Biochemist: The target is an ABM domain-containing protein: MAKFVQIIEYTTTKEKRAEMDKLTDEWLAATEGKRTAGRAVSTSDRDKPNTYVDIIEFPSYDDAMKNNDMPETSEFAKKAGELSDGPPIFRNLDVMRTDED

The starting minibinder is: MKEEAIALLDGLIATYRSLRDSGEPAEQNLAVVRRLREMVAADPGASNKDFANKAREASFMLEFIAGRLPGDPEADELLERFKDVIRRLDAA

Backbone model:
């Protein structure tokens, strides 16, 4: 059960967004079996052009921070920066309540 | 080791300020590192674990903004040293 959510908002072009997907595939392959990230949803902001929001679930804040320590994640972050038009906005959020159907 | 981490963030601020002053598009990176320095240094009473985790939040953002600007050997070295301080805090 996820108790922590990380939000990453960033801006880029539609073409570079496709490259972000390839980068994500590489990260998933490189970290299989050892990453702490759970469910992740990649979104496009309906109201802000060229703006994308990734929503990543983790079991805890500590697990999210262990994920940040992985060399594969550091490589991902640097390459994502190369593909971004500006610094991202990060939100580190504790889950207060989960309601599911 | 906390003071060392903060000094390394101060070094990154100086590096990005110098790049901006020399004409590189480093203003956004400079602003980000200043905010991260403030965040990491906000709780002088933090445990080593809590401090290390705040530094990990900063480390991810520092990697991202390094990728937005053409590689700078000084910034890269300072970032690697910053990550090394985090590892040493975990071992202590």

All structures and binding effects here are computed, with none measured experimentally.

The first mutant has tyrosine in place of the binder's Phe64. Is that a predicted upgrade or downgrade for binding?

Structural biologist: Neither; a sideways move. On the binder's third helix, either ring rests against target Ala80, Gly81, Ser84 and Pro88. Tyrosine adds a hydrogen bond to Ser84 without evident benefit. The starting design remains the template, meaning the best design so far, on which each mutant is built.

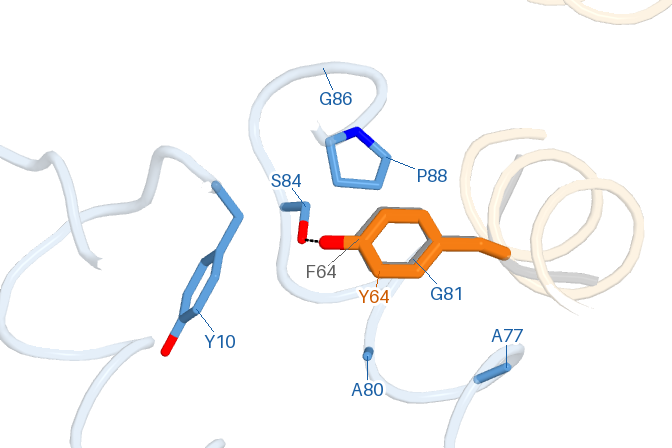
Tyrosine (orange) in place of binder Phe64 (gray), with target residues in blue, including Ala80, Ser84 and Pro88. Here and below, any dashes link polar atoms that lie close in one sampled model; a bond that most other predictions lack is treated as absent in the text.

Biochemist: Does combining histidine in place of Phe64, proline in place of Gly67 and lysine in place of Arg68 reduce predicted binding?

Structural biologist: Yes, greatly. In the template, these positions face the target's stretch from Lys78 to Pro88, but the mutant cannot be placed reliably. Proline may distort the helix, and histidine is more polar than phenylalanine, though no replacement can be singled out.

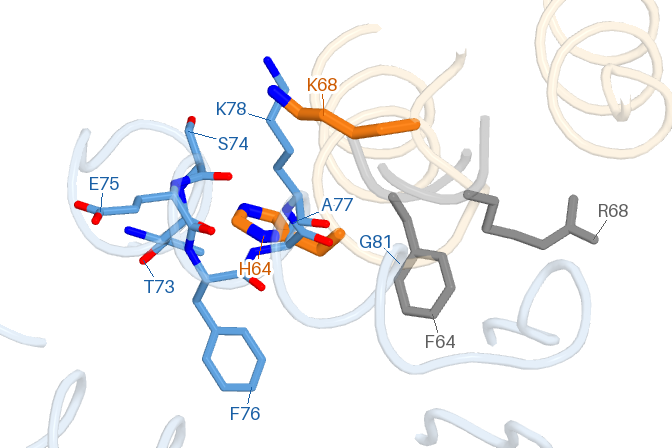
Histidine and lysine in place of binder Phe64 and Arg68, overlaid on the template's pose near target Ser74, Ala77 and Lys78.

Biochemist: Is modelled binding worse or better with glutamate in place of Gly67?

Structural biologist: Far worse. Glycine just grazes target Lys78, Gly81 and Glu82. Glutamate finds no lasting partner, and nearby contacts shift, with binder Arg68 leaving target Gly81. I infer that a side chain fits poorly where these helices approach each other.

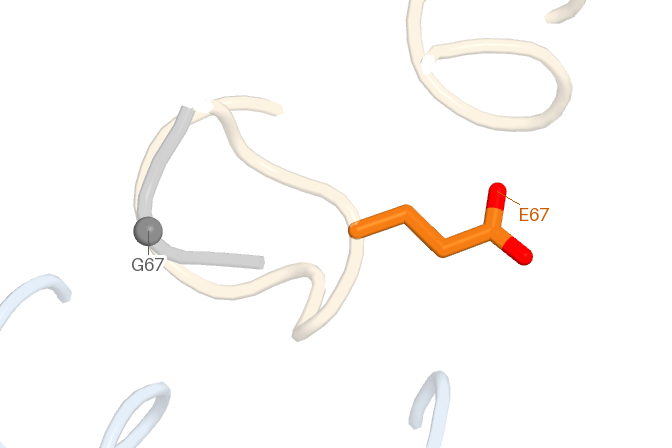
Glutamate in place of binder Gly67, with the template overlaid on the new pose and no target residue close enough to draw.

Biochemist: True or false: lysine in place of Glu57, valine in place of Ile65 and lysine in place of Arg68 would together favor predicted binding.

Structural biologist: False; they strongly disfavor it, leaving no dependable pose. In the template, Glu57 hydrogen-bonds to target Tyr61 and Asn92, while Ile65 and Arg68 lie by target Pro87. The charge reversal at 57 is a plausible cause, but it is not isolated.

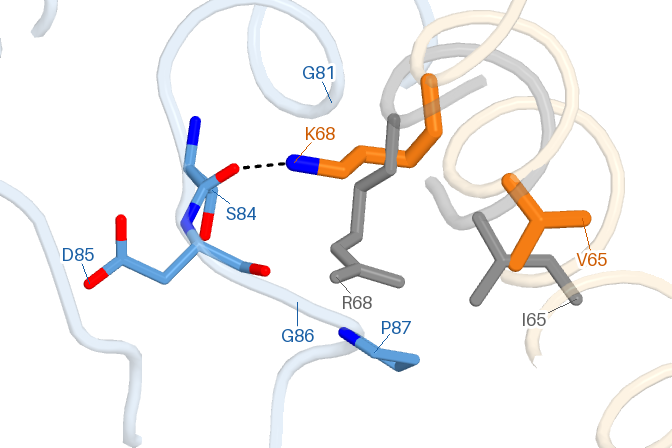
Lysine and valine in place of binder Arg68 and Ile65, near target Asp85, Gly86 and Pro87.

Biochemist: Is tryptophan in place of Phe64 an expected upgrade or downgrade?

Structural biologist: An upgrade. It keeps the contacts with target Ala80, Gly81 and Pro88, hydrogen-bonds to Ser84, and reaches Ile8, Tyr10 and Phe90 on the target's strands. The larger ring seems to fill a hydrophobic pocket between helix and sheet more completely. This becomes the template.

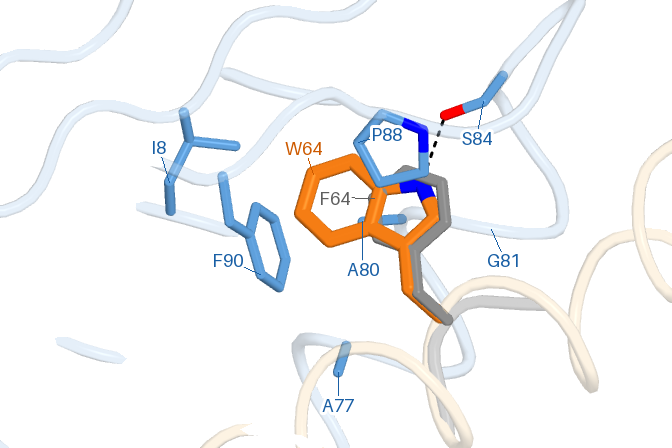
Tryptophan in place of binder Phe64, among target Ile8, Ala80, Ser84, Pro88 and Phe90.

Biochemist: Does phenylalanine in place of Glu63 reduce computed binding?

Structural biologist: No, it increases it. Both side chains lean from the third helix onto target Ser74, but binder Lys83 now hydrogen-bonds to that serine and to the backbone of target Asp69. The gain may come from those bonds, or from no longer partly burying a charge. The replacement is carried forward.

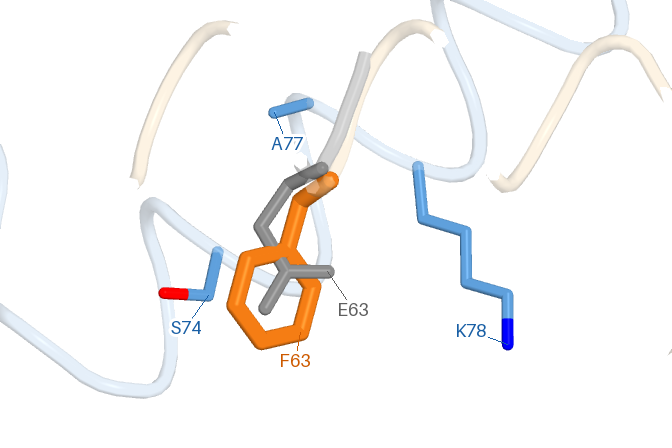
Phenylalanine in place of binder Glu63, beside target Ser74, Ala77 and Lys78.

Biochemist: Is predicted binding worse or better with tryptophan in place of Lys54?

Structural biologist: Worse. Tryptophan settles against target Tyr61, which this third-helix lysine only brushes. Elsewhere, binder Glu57 loses its packing on Tyr61, and binder Gln28 and Val32 leave target Pro87 as other contacts form nearby. The ring may nudge the binder into a poorer fit.

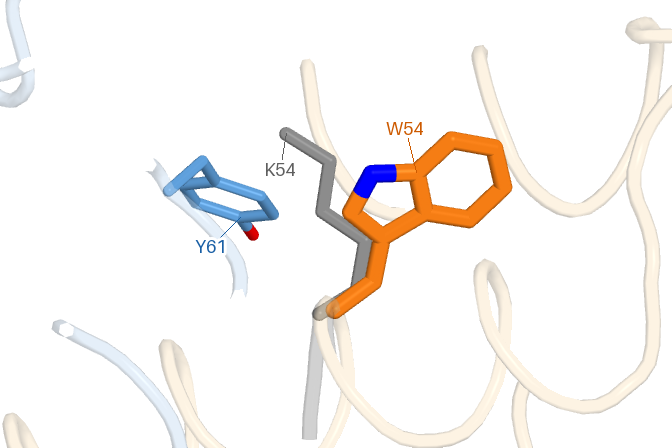
Tryptophan in place of binder Lys54, next to target Tyr61.

Biochemist: True or false: relative to the template, tyrosine in place of Val32 is expected to favor binding.

Structural biologist: False; predicted binding is essentially unaffected. From the second helix, valine touches target Pro87. Tyrosine also reaches Pro88 and hydrogen-bonds to its backbone. The contacts do not explain why this brings no gain, and valine stays.

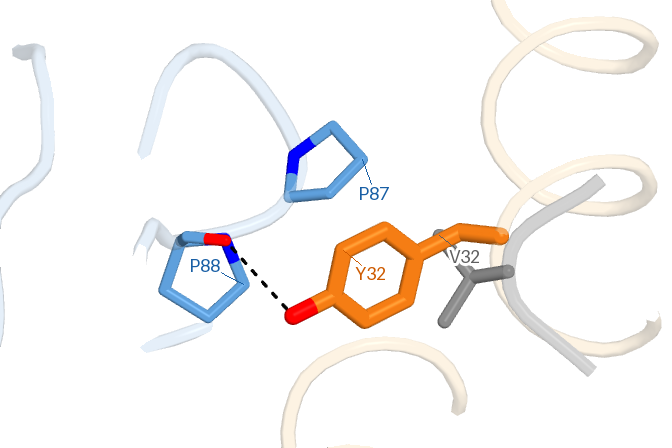
Tyrosine in place of binder Val32, by target Pro87 and Pro88.

Biochemist: Is tryptophan in place of Met61 a modelled upgrade or downgrade?

Structural biologist: Neither, so the template stands. Both residues lie against target Pro88 and Phe90 from the third helix. Binder Arg68 gains a hydrogen bond to the target's Gly86 backbone, while binder Val32 loses target Pro87. The larger side chain itself finds no new partner.

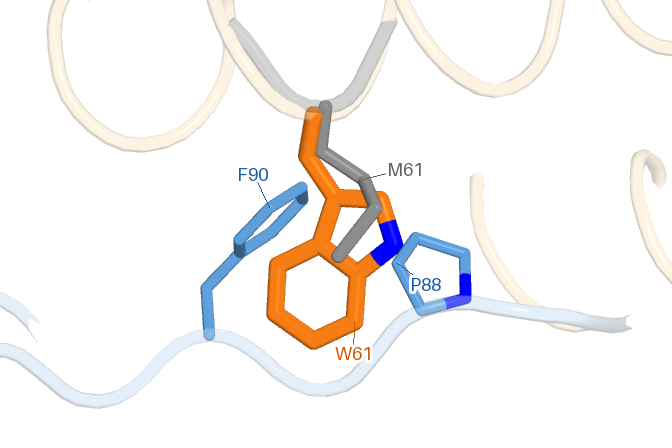
Tryptophan in place of binder Met61, alongside target Pro88 and Phe90.

Biochemist: Does tryptophan in place of Arg68 reduce predicted binding?

Structural biologist: Yes, sharply. It still lies along target Gly81, Gly86 and Pro87, but merely touches Asp85, whose backbone arginine hydrogen-bonds. Binder Gln28 and Val32 also lose target Pro87, and binder Trp64 loses target Ile8. A broad, rigid ring at this end of the third helix may pry neighboring contacts apart.

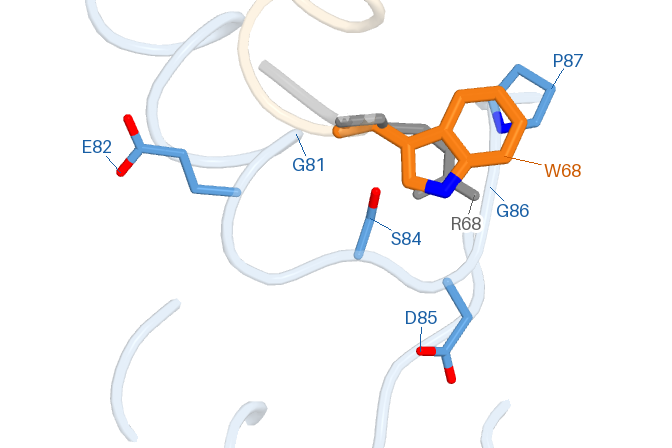
Tryptophan in place of binder Arg68, near target Gly81, Asp85, Gly86 and Pro87.

Biochemist: Is computed binding worse or better with alanine in place of Glu38?

Structural biologist: Neither; about unchanged. This second-helix position makes no sustained contact with the target in either form, which probably explains the indifference. The template keeps glutamate.

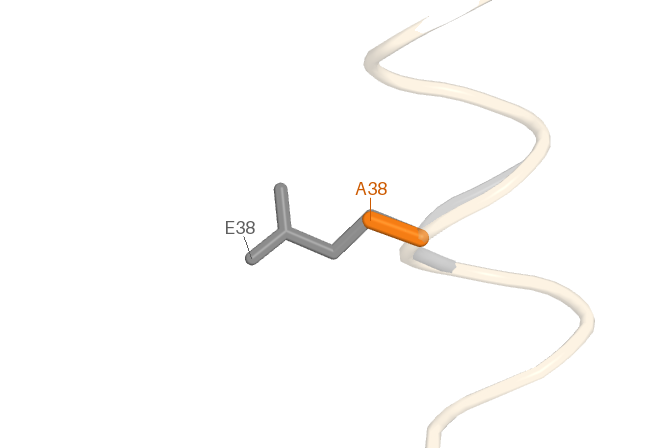
Alanine in place of binder Glu38, with no target residue near enough to show.

Biochemist: True or false: glycine in place of Lys54, aspartate in place of Glu57 and arginine in place of Lys83 would favor modelled binding.

Structural biologist: False; they disfavor it. The shorter aspartate keeps the hydrogen bond to target Asn92 but loses Tyr61. On the fourth helix, arginine preserves lysine's hydrogen bonds and adds contact with target Pro71. Glycine, like lysine, hardly meets the target, but could loosen the third helix. That or the lost tyrosine contact might be responsible.

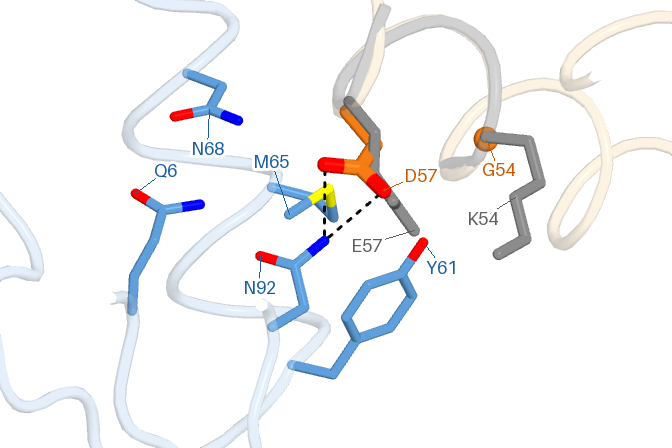
Aspartate and glycine in place of binder Glu57 and Lys54, near target Tyr61, Met65 and Asn92.

Biochemist: Is glutamate in place of Asn53 a predicted upgrade or downgrade?

Structural biologist: A downgrade. Early in the third helix, asparagine touches target Tyr61 and Met65 and hydrogen-bonds to Asp62. Glutamate retains only the Tyr61 contact and sets a negative charge beside Asp62, whose salt bridge with binder Lys49 disappears. Repulsion is the likely cause.

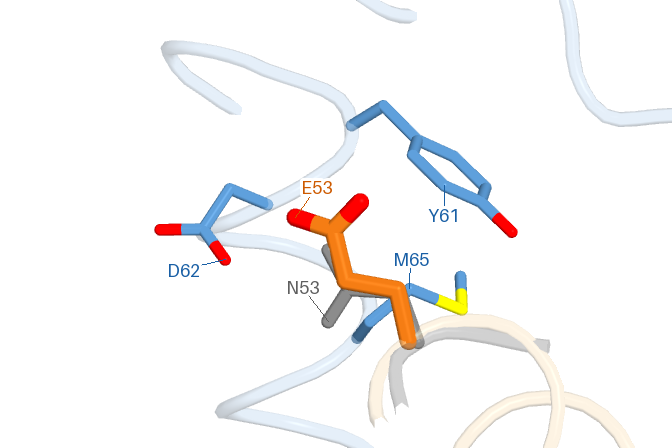
Glutamate in place of binder Asn53, facing target Tyr61, Asp62 and Met65.

Biochemist: Does tyrosine in place of Asp76 reduce expected binding?

Structural biologist: No, it holds. This fourth-helix position trades a salt bridge with target Lys78 for packing against the same lysine, with small shifts elsewhere. The exchange appears roughly even, and the template is unchanged.

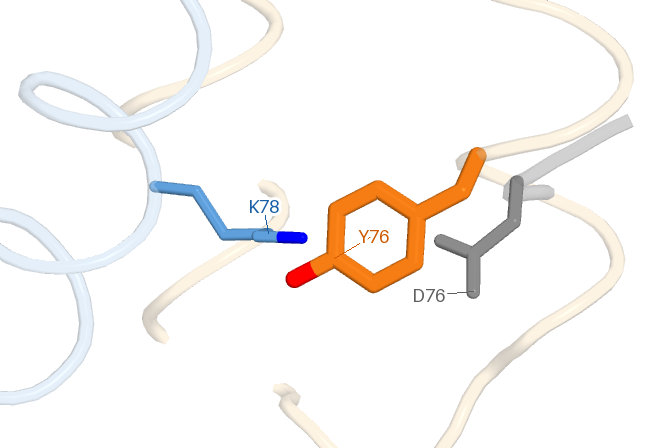
Tyrosine in place of binder Asp76, beside target Lys78.

Biochemist: Is predicted binding worse or better with lysine in place of Arg56, glutamate in place of Met61 and isoleucine in place of Asp72?

Structural biologist: Better. Lysine stays against target Met65 and Asp69, losing the salt bridge to Asp69 while its backbone hydrogen-bonds to Asn68. Glutamate keeps target Phe90 but not Pro88, and loop position 72 has no stable contact before or after. Binder Phe60 gains target Gln6 and Phe76, and binder Trp64 gains target Met20, so those rings may sit deeper. Credit cannot be divided among the replacements, and all three enter the template.

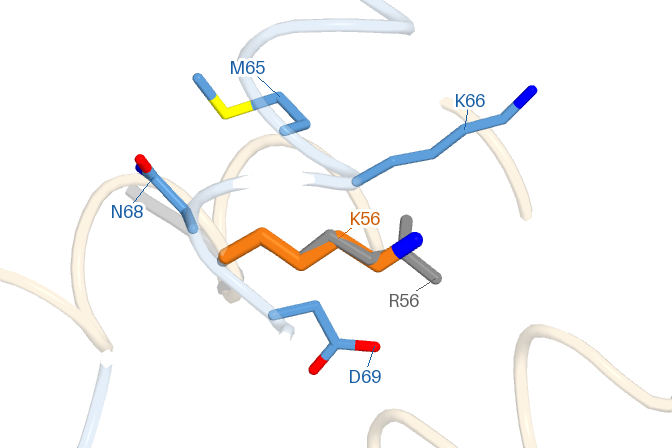
Lysine in place of binder Arg56, by target Met65, Asn68 and Asp69.

Biochemist: True or false: tyrosine in place of Val32, glutamine in place of Gly67 and histidine in place of Lys83 would favor computed binding.

Structural biologist: False; they disfavor it heavily. Tyrosine again engages target Pro87 and Pro88, while histidine bonds to target Asp69 but loses Ser74. Glutamine presses on target Lys78, Gly81 and Glu82, giving up glycine's backbone hydrogen bond with Glu82. Binder Phe60 and Trp64 lose target Phe76 and Met20, respectively. Crowding at 67 would fit the earlier glutamate result, though the other replacements may contribute.

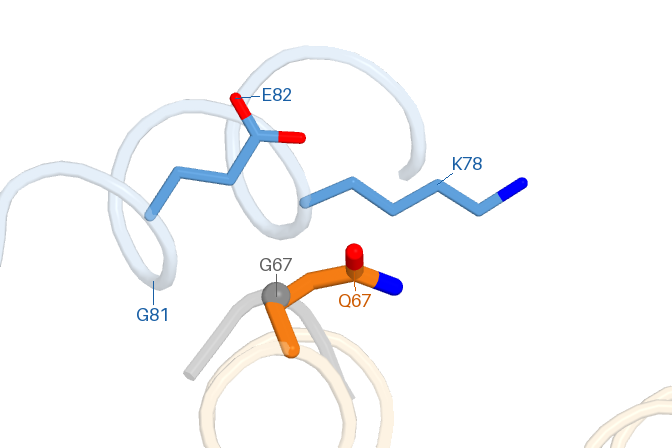
Glutamine in place of binder Gly67, near target Lys78, Gly81 and Glu82.

Biochemist: Is valine in place of Arg68 an expected upgrade or downgrade?

Structural biologist: A sideways move, so arginine stays. Valine retains contact with target Gly81, Gly86 and Pro87 but forfeits the hydrogen bonds to the Asp85 and Gly86 backbone. Binder Val32 and Ile65 close onto target Pro87, perhaps compensating. This suggests that tryptophan's problem here is mainly bulk.

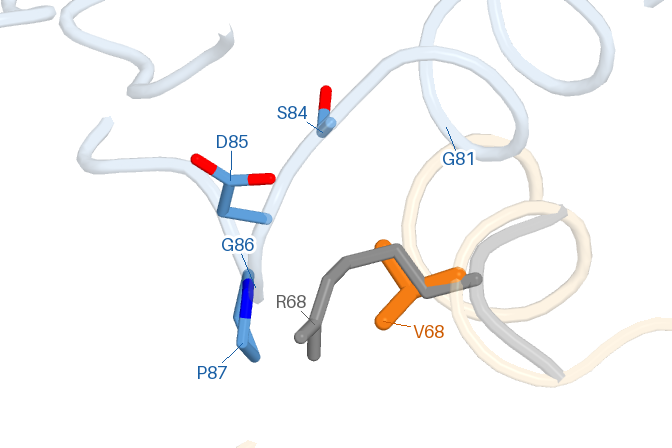
Valine in place of binder Arg68, alongside target Gly81, Gly86 and Pro87.

Biochemist: Does combining tyrosine in place of Asn53, leucine in place of Phe63 and asparagine in place of Asp76 reduce predicted binding?

Structural biologist: Yes, it does. Tyrosine keeps the hydrogen bond to target Asp62, and leucine touches target Lys78 as well as Ser74. Asparagine loses the salt bridge to Lys78, which binder Glu80 takes over. Binder Trp64 loses target Ala77, and binder Lys83 its bond to the target's Asp69 backbone. These mixed changes point to no single cause.

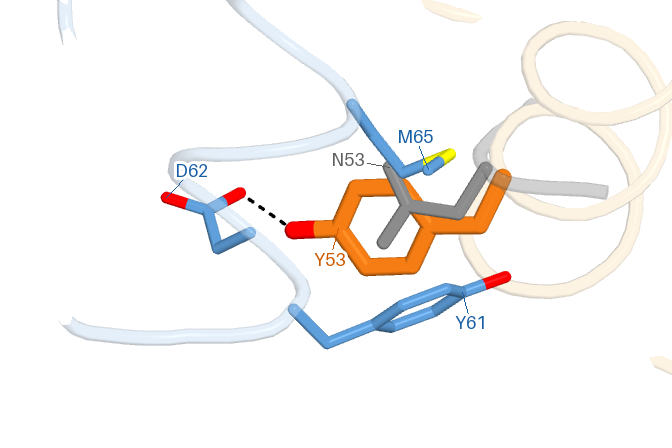
Tyrosine in place of binder Asn53, next to target Tyr61, Asp62 and Met65.

Biochemist: Which design comes out best overall?

Structural biologist: The one with lysine in place of Arg56, glutamate in place of Met61, phenylalanine in place of Glu63, tryptophan in place of Phe64 and isoleucine in place of Asp72. It is predicted to bind far better than the start, with a confidently modelled interface.

Its sequence is: MKEEAIALLDGLIATYRSLRDSGEPAEQNLAVVRRLREMVAADPGASNKDFANKAKEASFELFWIAGRLPGIPEADELLERFKDVIRRLDAA

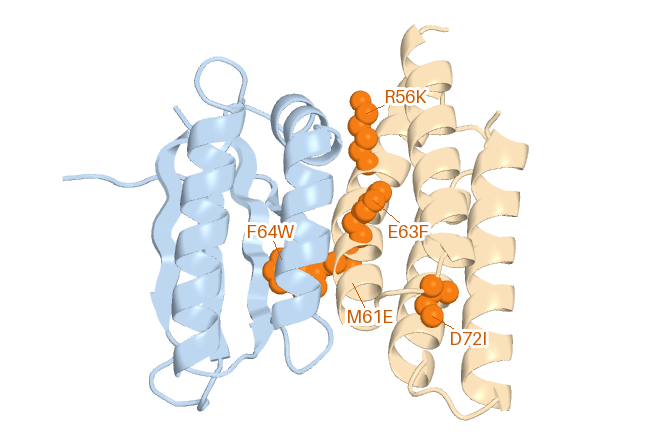
The whole final complex, with the target pale blue, the binder pale orange and side chains that differ from the start as orange spheres.

Biochemist: What does this target want from a binder?

Structural biologist: The predictions favor a helix that sets aromatic rings between the target's helices and sheet. Binder Phe60, never varied here, and Trp64 form that core, with tryptophan outperforming phenylalanine and tyrosine at 64. Beside them, phenylalanine suits position 63 better than glutamate.

Around the core, they favor matched polar partners: binder Lys49 and Asn53 for target Asp62, binder Glu57 for target Tyr61 and Asn92, and binder Lys83 for target Asp69 and Ser74. Binder positions 32, 38, 61 and 76 tolerate the single replacements tried, and 68 accepts arginine or valine.

They also favor keeping glycine at 67, and avoiding a negative charge at 53 or tryptophan at 54 or 68. Added bulk is expected to help where it fills the hydrophobic pocket, and to hurt where it displaces neighboring contacts.